# Redesigning an antibody Fv against a phage integrase

The target is a phage integrase family protein from an unclassified *Streptomyces*, possibly just one domain of it.

Target sequence: MTQVEQPANLNRWTDSAARLITLILIRCGLRVSDACTIQFDCLLHDGQGAPYLRYFNKMSREAAVPIDEEIETEIRAQQQRILQRWPDGNPHLFPRLKGNADGTRHSYR

Starting Fv: VH: QVQLQQSGAELMKPGASVKISCKSTGYTFTDFYMEWIKQRPGHGLEWIGEIDPENGKTNYNEKFKGKATFTADTSSNTAYMQLSSLTFEDSAVYYCARRGRKGTKALFNYWGQGTSVTVSS VL: DIVMTQSPSSLSASLGGRVTITCKASQDVQTYLGWYQHRPGKGPRLLIHYASLLYPGIPSRFSGGGSGRDYSFNISNLEPEDIATYYCLQTYSPSTFGGGTKLEIK

The two are predicted to dock like this:
């Protein structure tokens, strides 16, 4: 019946991605549209090893904000989940799960 | 099925140039970087560089600047590498490989079968 | 350029055995690292990507791990088909291969 593994696996993906987006919105102060278009390769480190999140604002201008270790860890976990689903890689940190076999479409959440 | 089919073996004289082809099937050619790799007999793999087939932009390993030139033909889904001013040091097997999707730092996940180039007098 | 120091350069092991190969990067490659199998006469084959993730279709007796500058690769239950040269590759910065490890099975 539909209470089985596939709906539960999709819910875990959705829950994990929603949690990370929420952390980014709250702690980094990004707009939802800017957070949903974050690129897969979004982690930067300064010369002292401090992590930053690279994103593009509505003007398509590159920006970076400092992030904490929790957000960095969650981004790495999201990158791993993406590569399990799209072994060719995905340009988005938050790709759509449905209707996106090649992974090129991003989330609108 | 992603497949990279390379051109056949080449026997060349010193000072000549050779052009190796890599024909792609089973995916959208312009969505992925194409990589080129050298392996001399008894040596490891060495990265030569890459090309973005969409716009022709290249990135060369400094060691191979002036030696290798990449081009891509989007009408035939074929990437090319030209090696100029051949010397004995250019005798090697050359591979093309497709990198993962652009906008990522993904690995080289599909490889051609290799093209042997032999430079002898 | 990021230098990948791969060890050992060669090793010999028994069928059914286990081997470990390491790569040390000259700087942090942030798990943008993979492991390849190269059998003579064939193109290289991607086994592990993103340091620890098994590429689709690859048997689970292959595994990888590590982070930062230090990465490892393991083969368990060695089979005759595993006779090959193995390479790490980093793709964080301009790509560079490790020097390779030639595996023989006695």
């Amino acid at each position: 019946m539909t209470q089985v593994e596939q709906p539960a696996n999709l819910n875990r993906w959705t829950d994990s991605a929603a949690r990370l987006i929420t952390l980014i919105l709250i702690r980094c102060g990004l707009r939802v549209s800017d957070a949903c278009t974050i690129q897969f390769d979004c982690l930067l480190h300064d010369g002292q090893g401090a992590p930053y999140l690279r994103y593009f604002n509505k003007m398509s201008r590159e920006a970076a904000v400092p992030i904490d270790e929790e957000i960095e860890t969650e981004i790495r976990a999201q990158q791993q989940r993406i590569l399990q689903r799209w072994p060719d890689g995905n340009p988005h940190l938050f790709p759509r799960l449905k209707g996106n076999a090649d992974g090129t479409r991003h989330s609108y959440r | 099925q992603v497949q990279l089919q390379q051109s056949g073996a080449e026997l060349m004289k010193p000072g000549a140039s050779v052009k190796i082809s890599c024909k792609s099937t089973g995916y959208t050619f312009t969505d992925f970087y194409m990589e080129w790799i050298k392996q001399r007999p008894g040596h490891g793999l060495e990265w030569i560089g890459e090309i973005d087939p969409e716009n022709g932009k290249t990135n060369y390993n400094e060691k191979f600047k002036g030696k290798a030139t990449f081009t891509a033909d989007t009408s035939s889904n074929t990437a090319y590498m030209q090696l100029s001013s051949l010397t004995f040091e250019d005798s090697a097997v050359y591979y093309c490989a497709r990198r993962g999707r652009k906008g990522t730092k993904a690995l080289f996940n599909y490889w051609g079968q290799g093209t042997s180039v032999t430079v002898s007098s | 350029d990021i230098v990948m120091t791969q060890s050992p350069s060669s090793l010999s092991a028994s069928l059914g055995g286990r081997v470990t190969i390491t790569c040390k990067a000259s700087q942090d490659v942030q798990t943008y690292l993979g492991w390849y199998q190269h059998r003579p006469g064939k193109g290289p084959r991607l086994l592990i990507h993103y340091a620890s993730l098994l590429y689709p279709g690859i048997p689970s007796r292959f595994s990888g791990g590590g982070s930062g500058r230090d990465y490892s690769f393991n083969i368990s239950n060695l089979e005759p088909e595993d006779i090959a040269t193995y390479y790490c590759l980093q793709t964080y910065s301009p790509s560079t291969f490790g020097g390779g490890t030639k595996l023989e099975i006695k």

The site spans a helical face (R76, Q79, Q80, L83, Q84), the strand residue H45, and loops including F40, D41 and P87 to P91. Binder residues carry the label VH or VL, and unlabelled residues are the target's. Numbering is sequential along each chain.

All structures and binding effects here come from computer prediction, not from experiments. Each variant is compared with the parent, the best design so far.

## VH G100D

Is predicted binding preserved, improved or reduced by VH G100D?

Result: Reduced. The CDR-H3 glycine only grazes D88. Aspartate presses against it and hydrogen-bonds to the G89 backbone, but the pose shifts and VH T104 leaves G89 and N90. Placing two acids together is probably unfavorable.

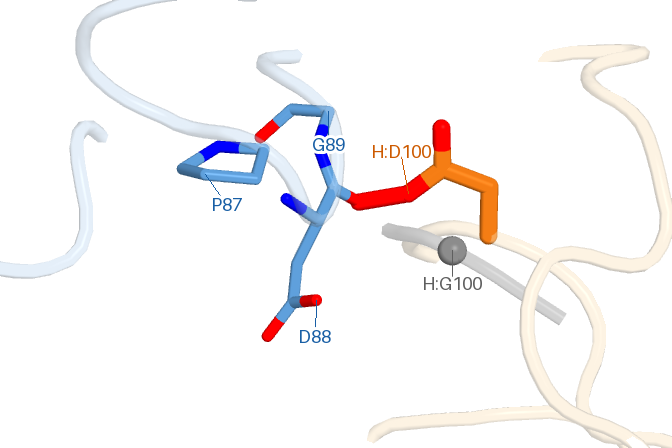
VH G100D near P87, D88 and G89, with the old side chain gray, the new one orange and target residues blue. Each close-up shows one of several predicted models, with close polar atoms joined by dashes; the discussion ignores those that don't recur across predictions.

## VH G103D

True or false: VH G103D boosts predicted affinity.

Result: False; it stays about level, and the parent is kept. This CDR-H3 position trades a faint touch on D41 for packing on P91. As the pose shifts, new packing elsewhere may offset the lost salt bridge between VH K105 and D41.

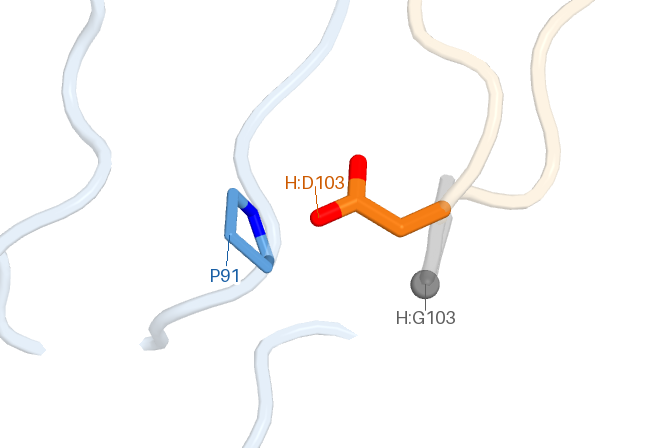
VH G103D beside P91.

## VH F32G, G103D and T104R

In which direction do VH F32G, G103D and T104R push predicted binding?

Result: Sharply downward, with no reliable pose. In the parent, VH F32 in CDR-H1 rests on D88, and VH T104 on G89 and N90. Since VH G103D alone is tolerated, suspicion falls on the lost ring, the bulky arginine or the combination.

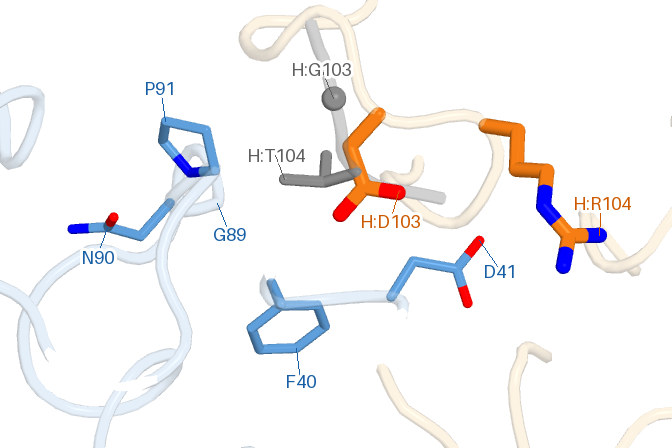
VH T104R and G103D laid onto the parent's pose, near F40, D41 and G89 to P91.

## VH R101N and K105Y, VL Q30D

Imagine the parent with VH R101N, VH K105Y and VL Q30D. How would its predicted affinity compare?

Result: Far lower, and the model cannot place it confidently. In the parent, VH R101 makes a backbone hydrogen bond with D88, VH K105 pairs with D41, and VL Q30 bonds to H45 and R76. Removing two positive charges and adding a negative one plausibly suits these acidic loops poorly.

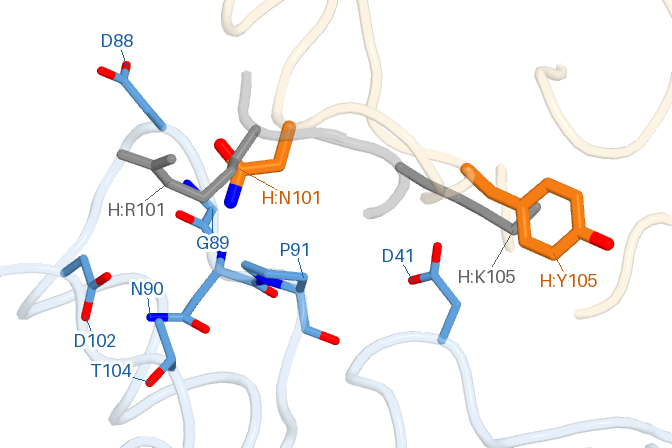
VH R101N and K105Y, with target residues including D41, D88 and P91.

## VH A106I, VL Q30Y and T31L

Do VH A106I, VL Q30Y and VL T31L preserve, improve or reduce modelled binding?

Result: They improve it, and this variant becomes the parent. Where alanine skimmed D88, isoleucine packs on hydrophobic L83. In CDR-L1, tyrosine swaps glutamine's side-chain hydrogen bonds for packing on H45, keeping the backbone bond to R76. Leucine, like threonine, only brushes R76, while VL Y50 gains a hydrogen bond to it. No single substitution can be credited.

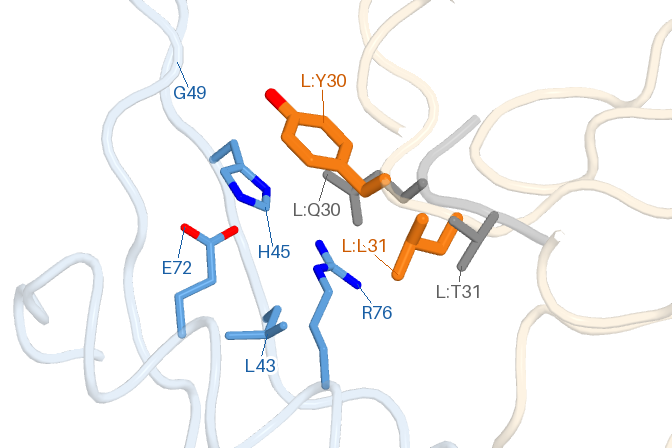
VL Q30Y and T31L near H45, E72 and R76.

## VH T104K and I106S, VL L53V

True or false: VH T104K, VH I106S and VL L53V raise expected affinity.

Result: False; it falls steeply. VH 104 exchanges packing on F40 for a backbone hydrogen bond to D41. The smaller serine and valine both lose L83, although VL H49 now reaches it. Poorer coverage of these hydrophobic residues may contribute.

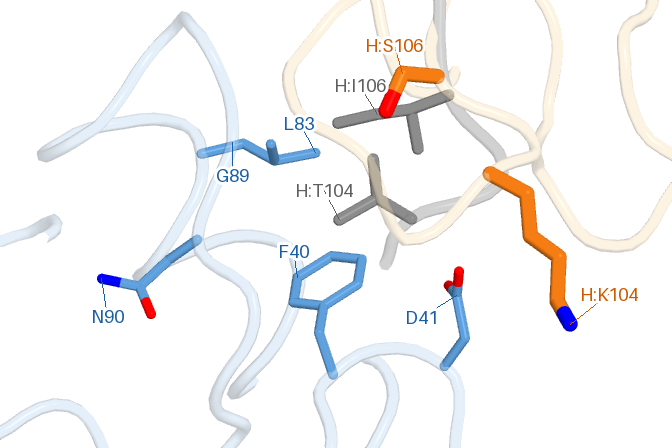
VH T104K and I106S near F40, D41 and L83.

## VL Y50H and L53S

Which way do VL Y50H and L53S move predicted binding?

Result: Far downward. These CDR-L2 residues cover the helix: tyrosine bonds to R76 and Q79 and packs on Q79, Q80 and L83, while leucine lies against Q80, L83 and Q84. Histidine keeps only L83, and serine hardly reaches the helix, so the pair is probably too small.

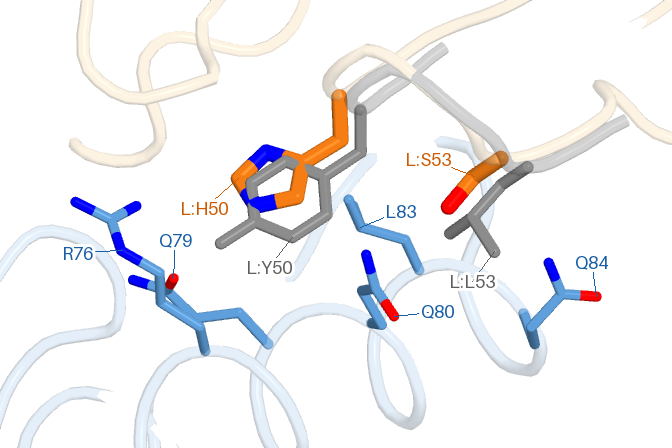
VL Y50H and L53S facing R76, Q79, Q80, L83 and Q84.

## VH R98K and G100A, VL Y30L

Picture a variant carrying VH R98K, VH G100A and VL Y30L. How would its computed affinity compare?

Result: Lower. Lysine keeps the charge but loses arginine's salt bridge with D88, perhaps through shorter reach. Alanine, like glycine, scarcely meets D88. Leucine still packs on H45, but both VL 30 and VL Y50 lose their bonds to R76. Any of these changes could matter.

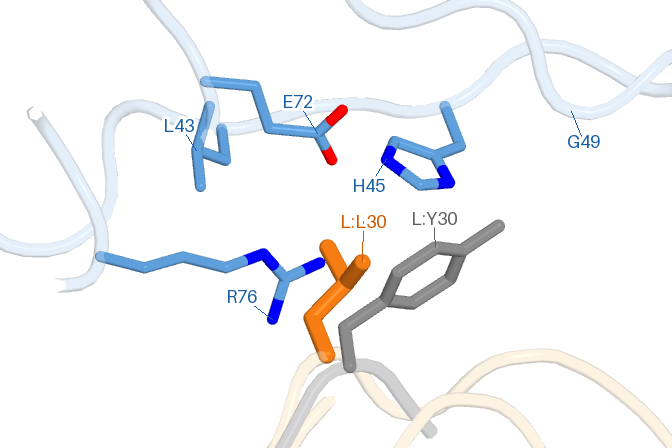
VL Y30L near H45, E72 and R76.

## VH T104P

Is expected binding preserved, improved or reduced following VH T104P?

Result: Preserved, and the parent stays. Proline gives up threonine's packing on F40 and only grazes D41. A new hydrogen bond from VL Y55 to D88 may compensate.

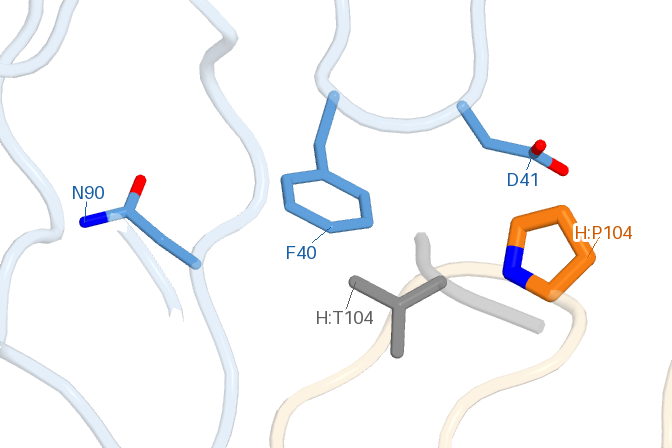
VH T104P near F40, D41 and N90.

## VL Y50L and L53H

True or false: VL Y50L with L53H increases predicted affinity.

Result: False; it goes down. Leucine preserves tyrosine's packing but cannot hydrogen-bond to R76 or Q79. Histidine bonds to Q84 but leaves Q80 and L83. One new bond apparently does not repay those losses.

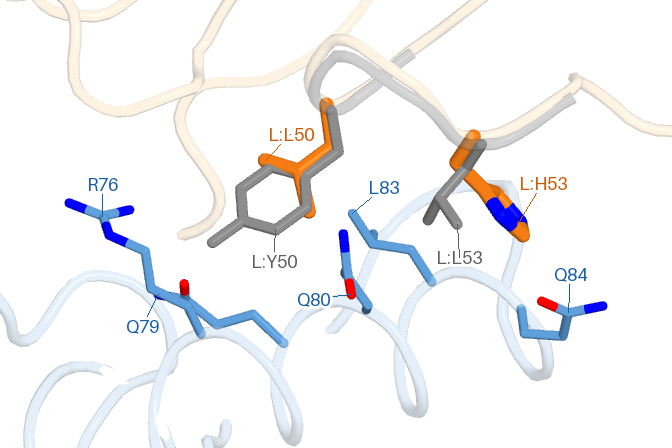
VL Y50L and L53H facing R76, Q79, Q80, L83 and Q84.

## VL Y50L, L53E and Y92H

In which direction do VL Y50L, L53E and Y92H push modelled binding?

Result: Downward. Leucine again lacks tyrosine's hydrogen bonds. Glutamate packs on Q80 and Q84 and bonds to the latter, but loses L83. In CDR-L3, VL 92 loses its faint contact with H45. This helix seems to prefer the parent's tyrosine and leucine.

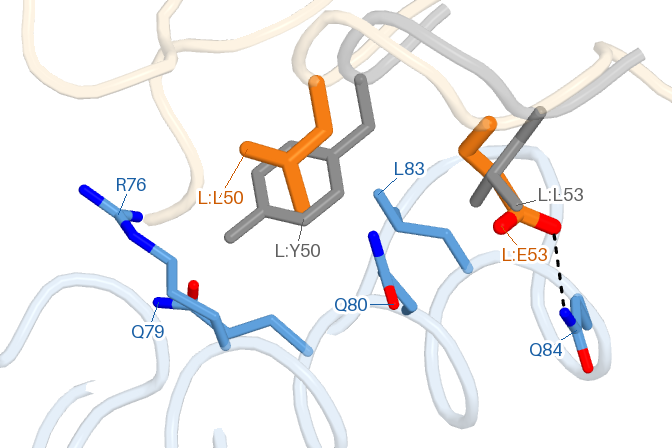
VL Y50L and L53E facing R76, Q79, Q80, L83 and Q84.

## VH T104Q

Imagine changing the parent only by VH T104Q. How would predicted affinity compare?

Result: Lower. Glutamine leaves F40, packs on G89 and N90, and hydrogen-bonds to the N90 backbone. These contacts do not explain the decline, though a long, flexible side chain may be costly to hold in place here.

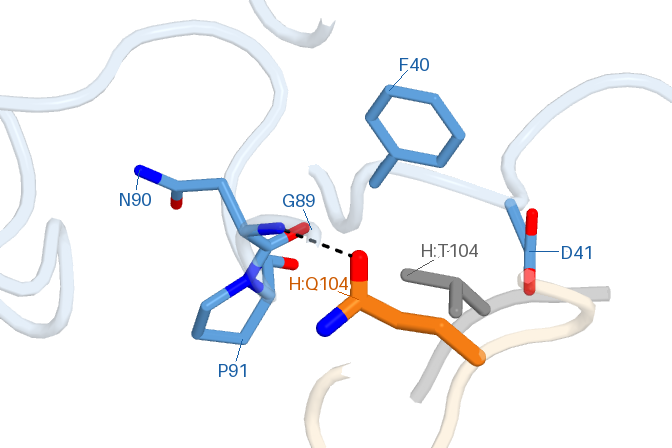
VH T104Q near F40, D41 and G89 to P91.

## VH K105R and L107P

Is computed binding preserved, improved or reduced by VH K105R and L107P?

Result: Improved, giving a new parent. Lysine merely packs on D41 in the previous parent, whereas arginine adds a salt bridge, and its guanidinium group suits a carboxylate. Neither leucine nor proline holds a steady target contact, but proline may stiffen CDR-H3. VL Y55 also gains a bond to D88. The two substitutions' contributions cannot be separated.

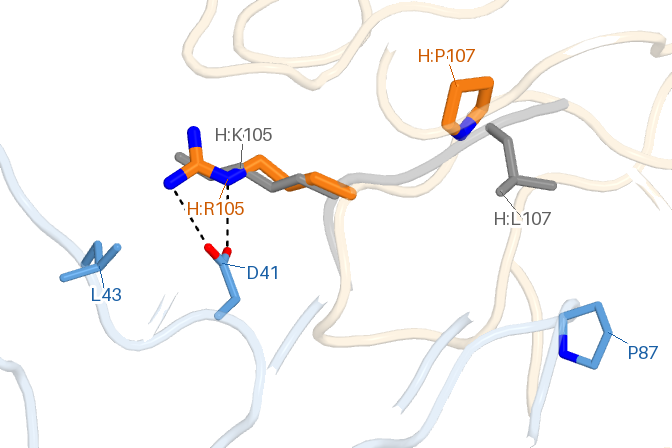
VH K105R and L107P, with D41, L43 and P87.

## VL Y30Q

True or false: VL Y30Q boosts modelled affinity.

Result: False; it stays roughly level, so tyrosine is kept. Tyrosine packs on H45 and R76, whereas the restored glutamine hydrogen-bonds to both and still packs on H45. VL Y55 loses its D88 bond. Either side chain appears to serve here.

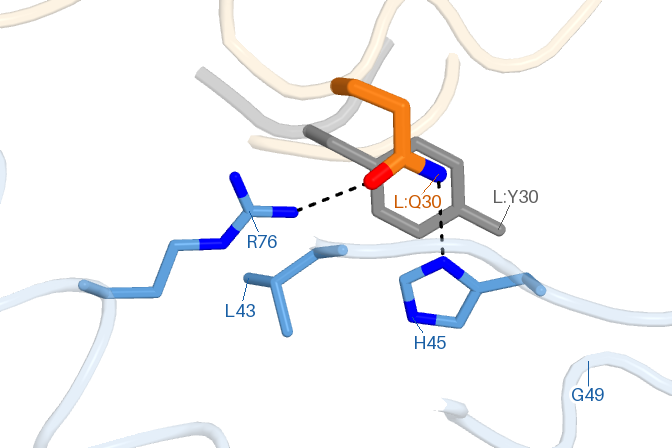
VL Y30Q near H45 and R76.

## VH I106P

Which way does VH I106P push predicted binding?

Result: Upward, and this variant becomes the parent. Isoleucine packs on F40 and L83, yet proline makes no lasting target contact. VH R101 gains packing on D88, while hydrogen bonds to G89 and D41 disappear. The contacts do not account for the gain; a second adjacent proline may help hold CDR-H3 in shape.

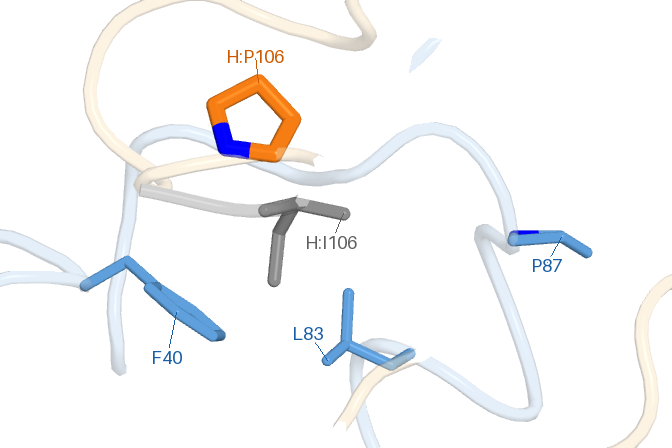
VH I106P, with F40, L83 and P87.

## VH T104P, VL Y30H

Suppose the parent takes on VH T104P and VL Y30H. How would its expected affinity compare?

Result: Far lower. Proline packs on D41 instead of F40, G89 and N90, and histidine loses H45. The pose shifts, breaking the salt bridge between VH R105 and D41. VH T104P is tolerated in an earlier parent, so the cause may be the histidine, a third proline in this loop, or both.

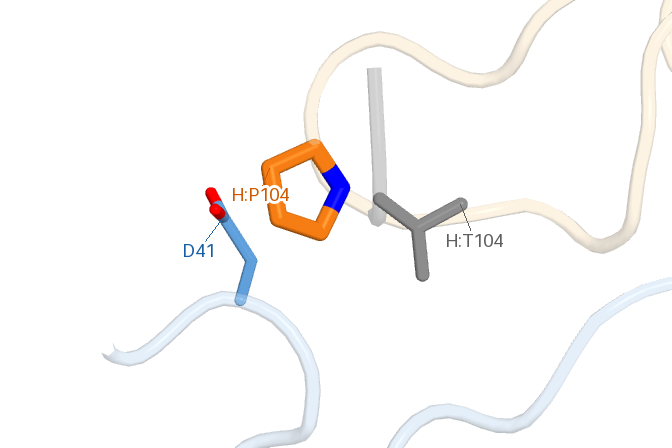
VH T104P near D41, with the parent laid onto the new pose.

## What this target wants

The best design is the VH I106P variant. Relative to the start, it carries VH K105R, A106P and L107P, plus VL Q30Y and T31L. It is predicted to bind far better, with a confidently modelled interface.

Final Fv: VH: QVQLQQSGAELMKPGASVKISCKSTGYTFTDFYMEWIKQRPGHGLEWIGEIDPENGKTNYNEKFKGKATFTADTSSNTAYMQLSSLTFEDSAVYYCARRGRKGTRPPFNYWGQGTSVTVSS VL: DIVMTQSPSSLSASLGGRVTITCKASQDVYLYLGWYQHRPGKGPRLLIHYASLLYPGIPSRFSGGGSGRDYSFNISNLEPEDIATYYCLQTYSPSTFGGGTKLEIK

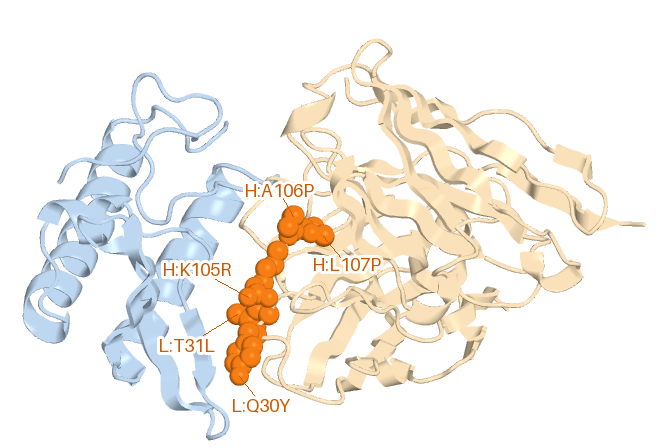
The final complex, with the target pale blue, the binder pale orange and side chains that differ from the start as orange spheres.

At the acidic loops, the predictions favor arginines: VH R98 pairs with D88, and VH R105 with D41. D88 also takes hydrogen bonds from VH N109, VL Y55 and the VH R101 backbone, while VL H49, Y55 and P56 pack on P87.

On the helix, they favor VL Y50, which both packs and hydrogen-bonds to Q79, beside hydrophobic VL L53 covering Q80, L83 and Q84. Next to H45, tyrosine or glutamine suits VL 30.

Within CDR-H3, they favor glycine at VH 100, compact threonine at VH 104, and prolines at VH 106 and 107, probably for loop shape. They argue against an acid beside D88, long side chains at VH 104, stripping positive charge from CDR-H3, and replacing VL Y50 and L53 together.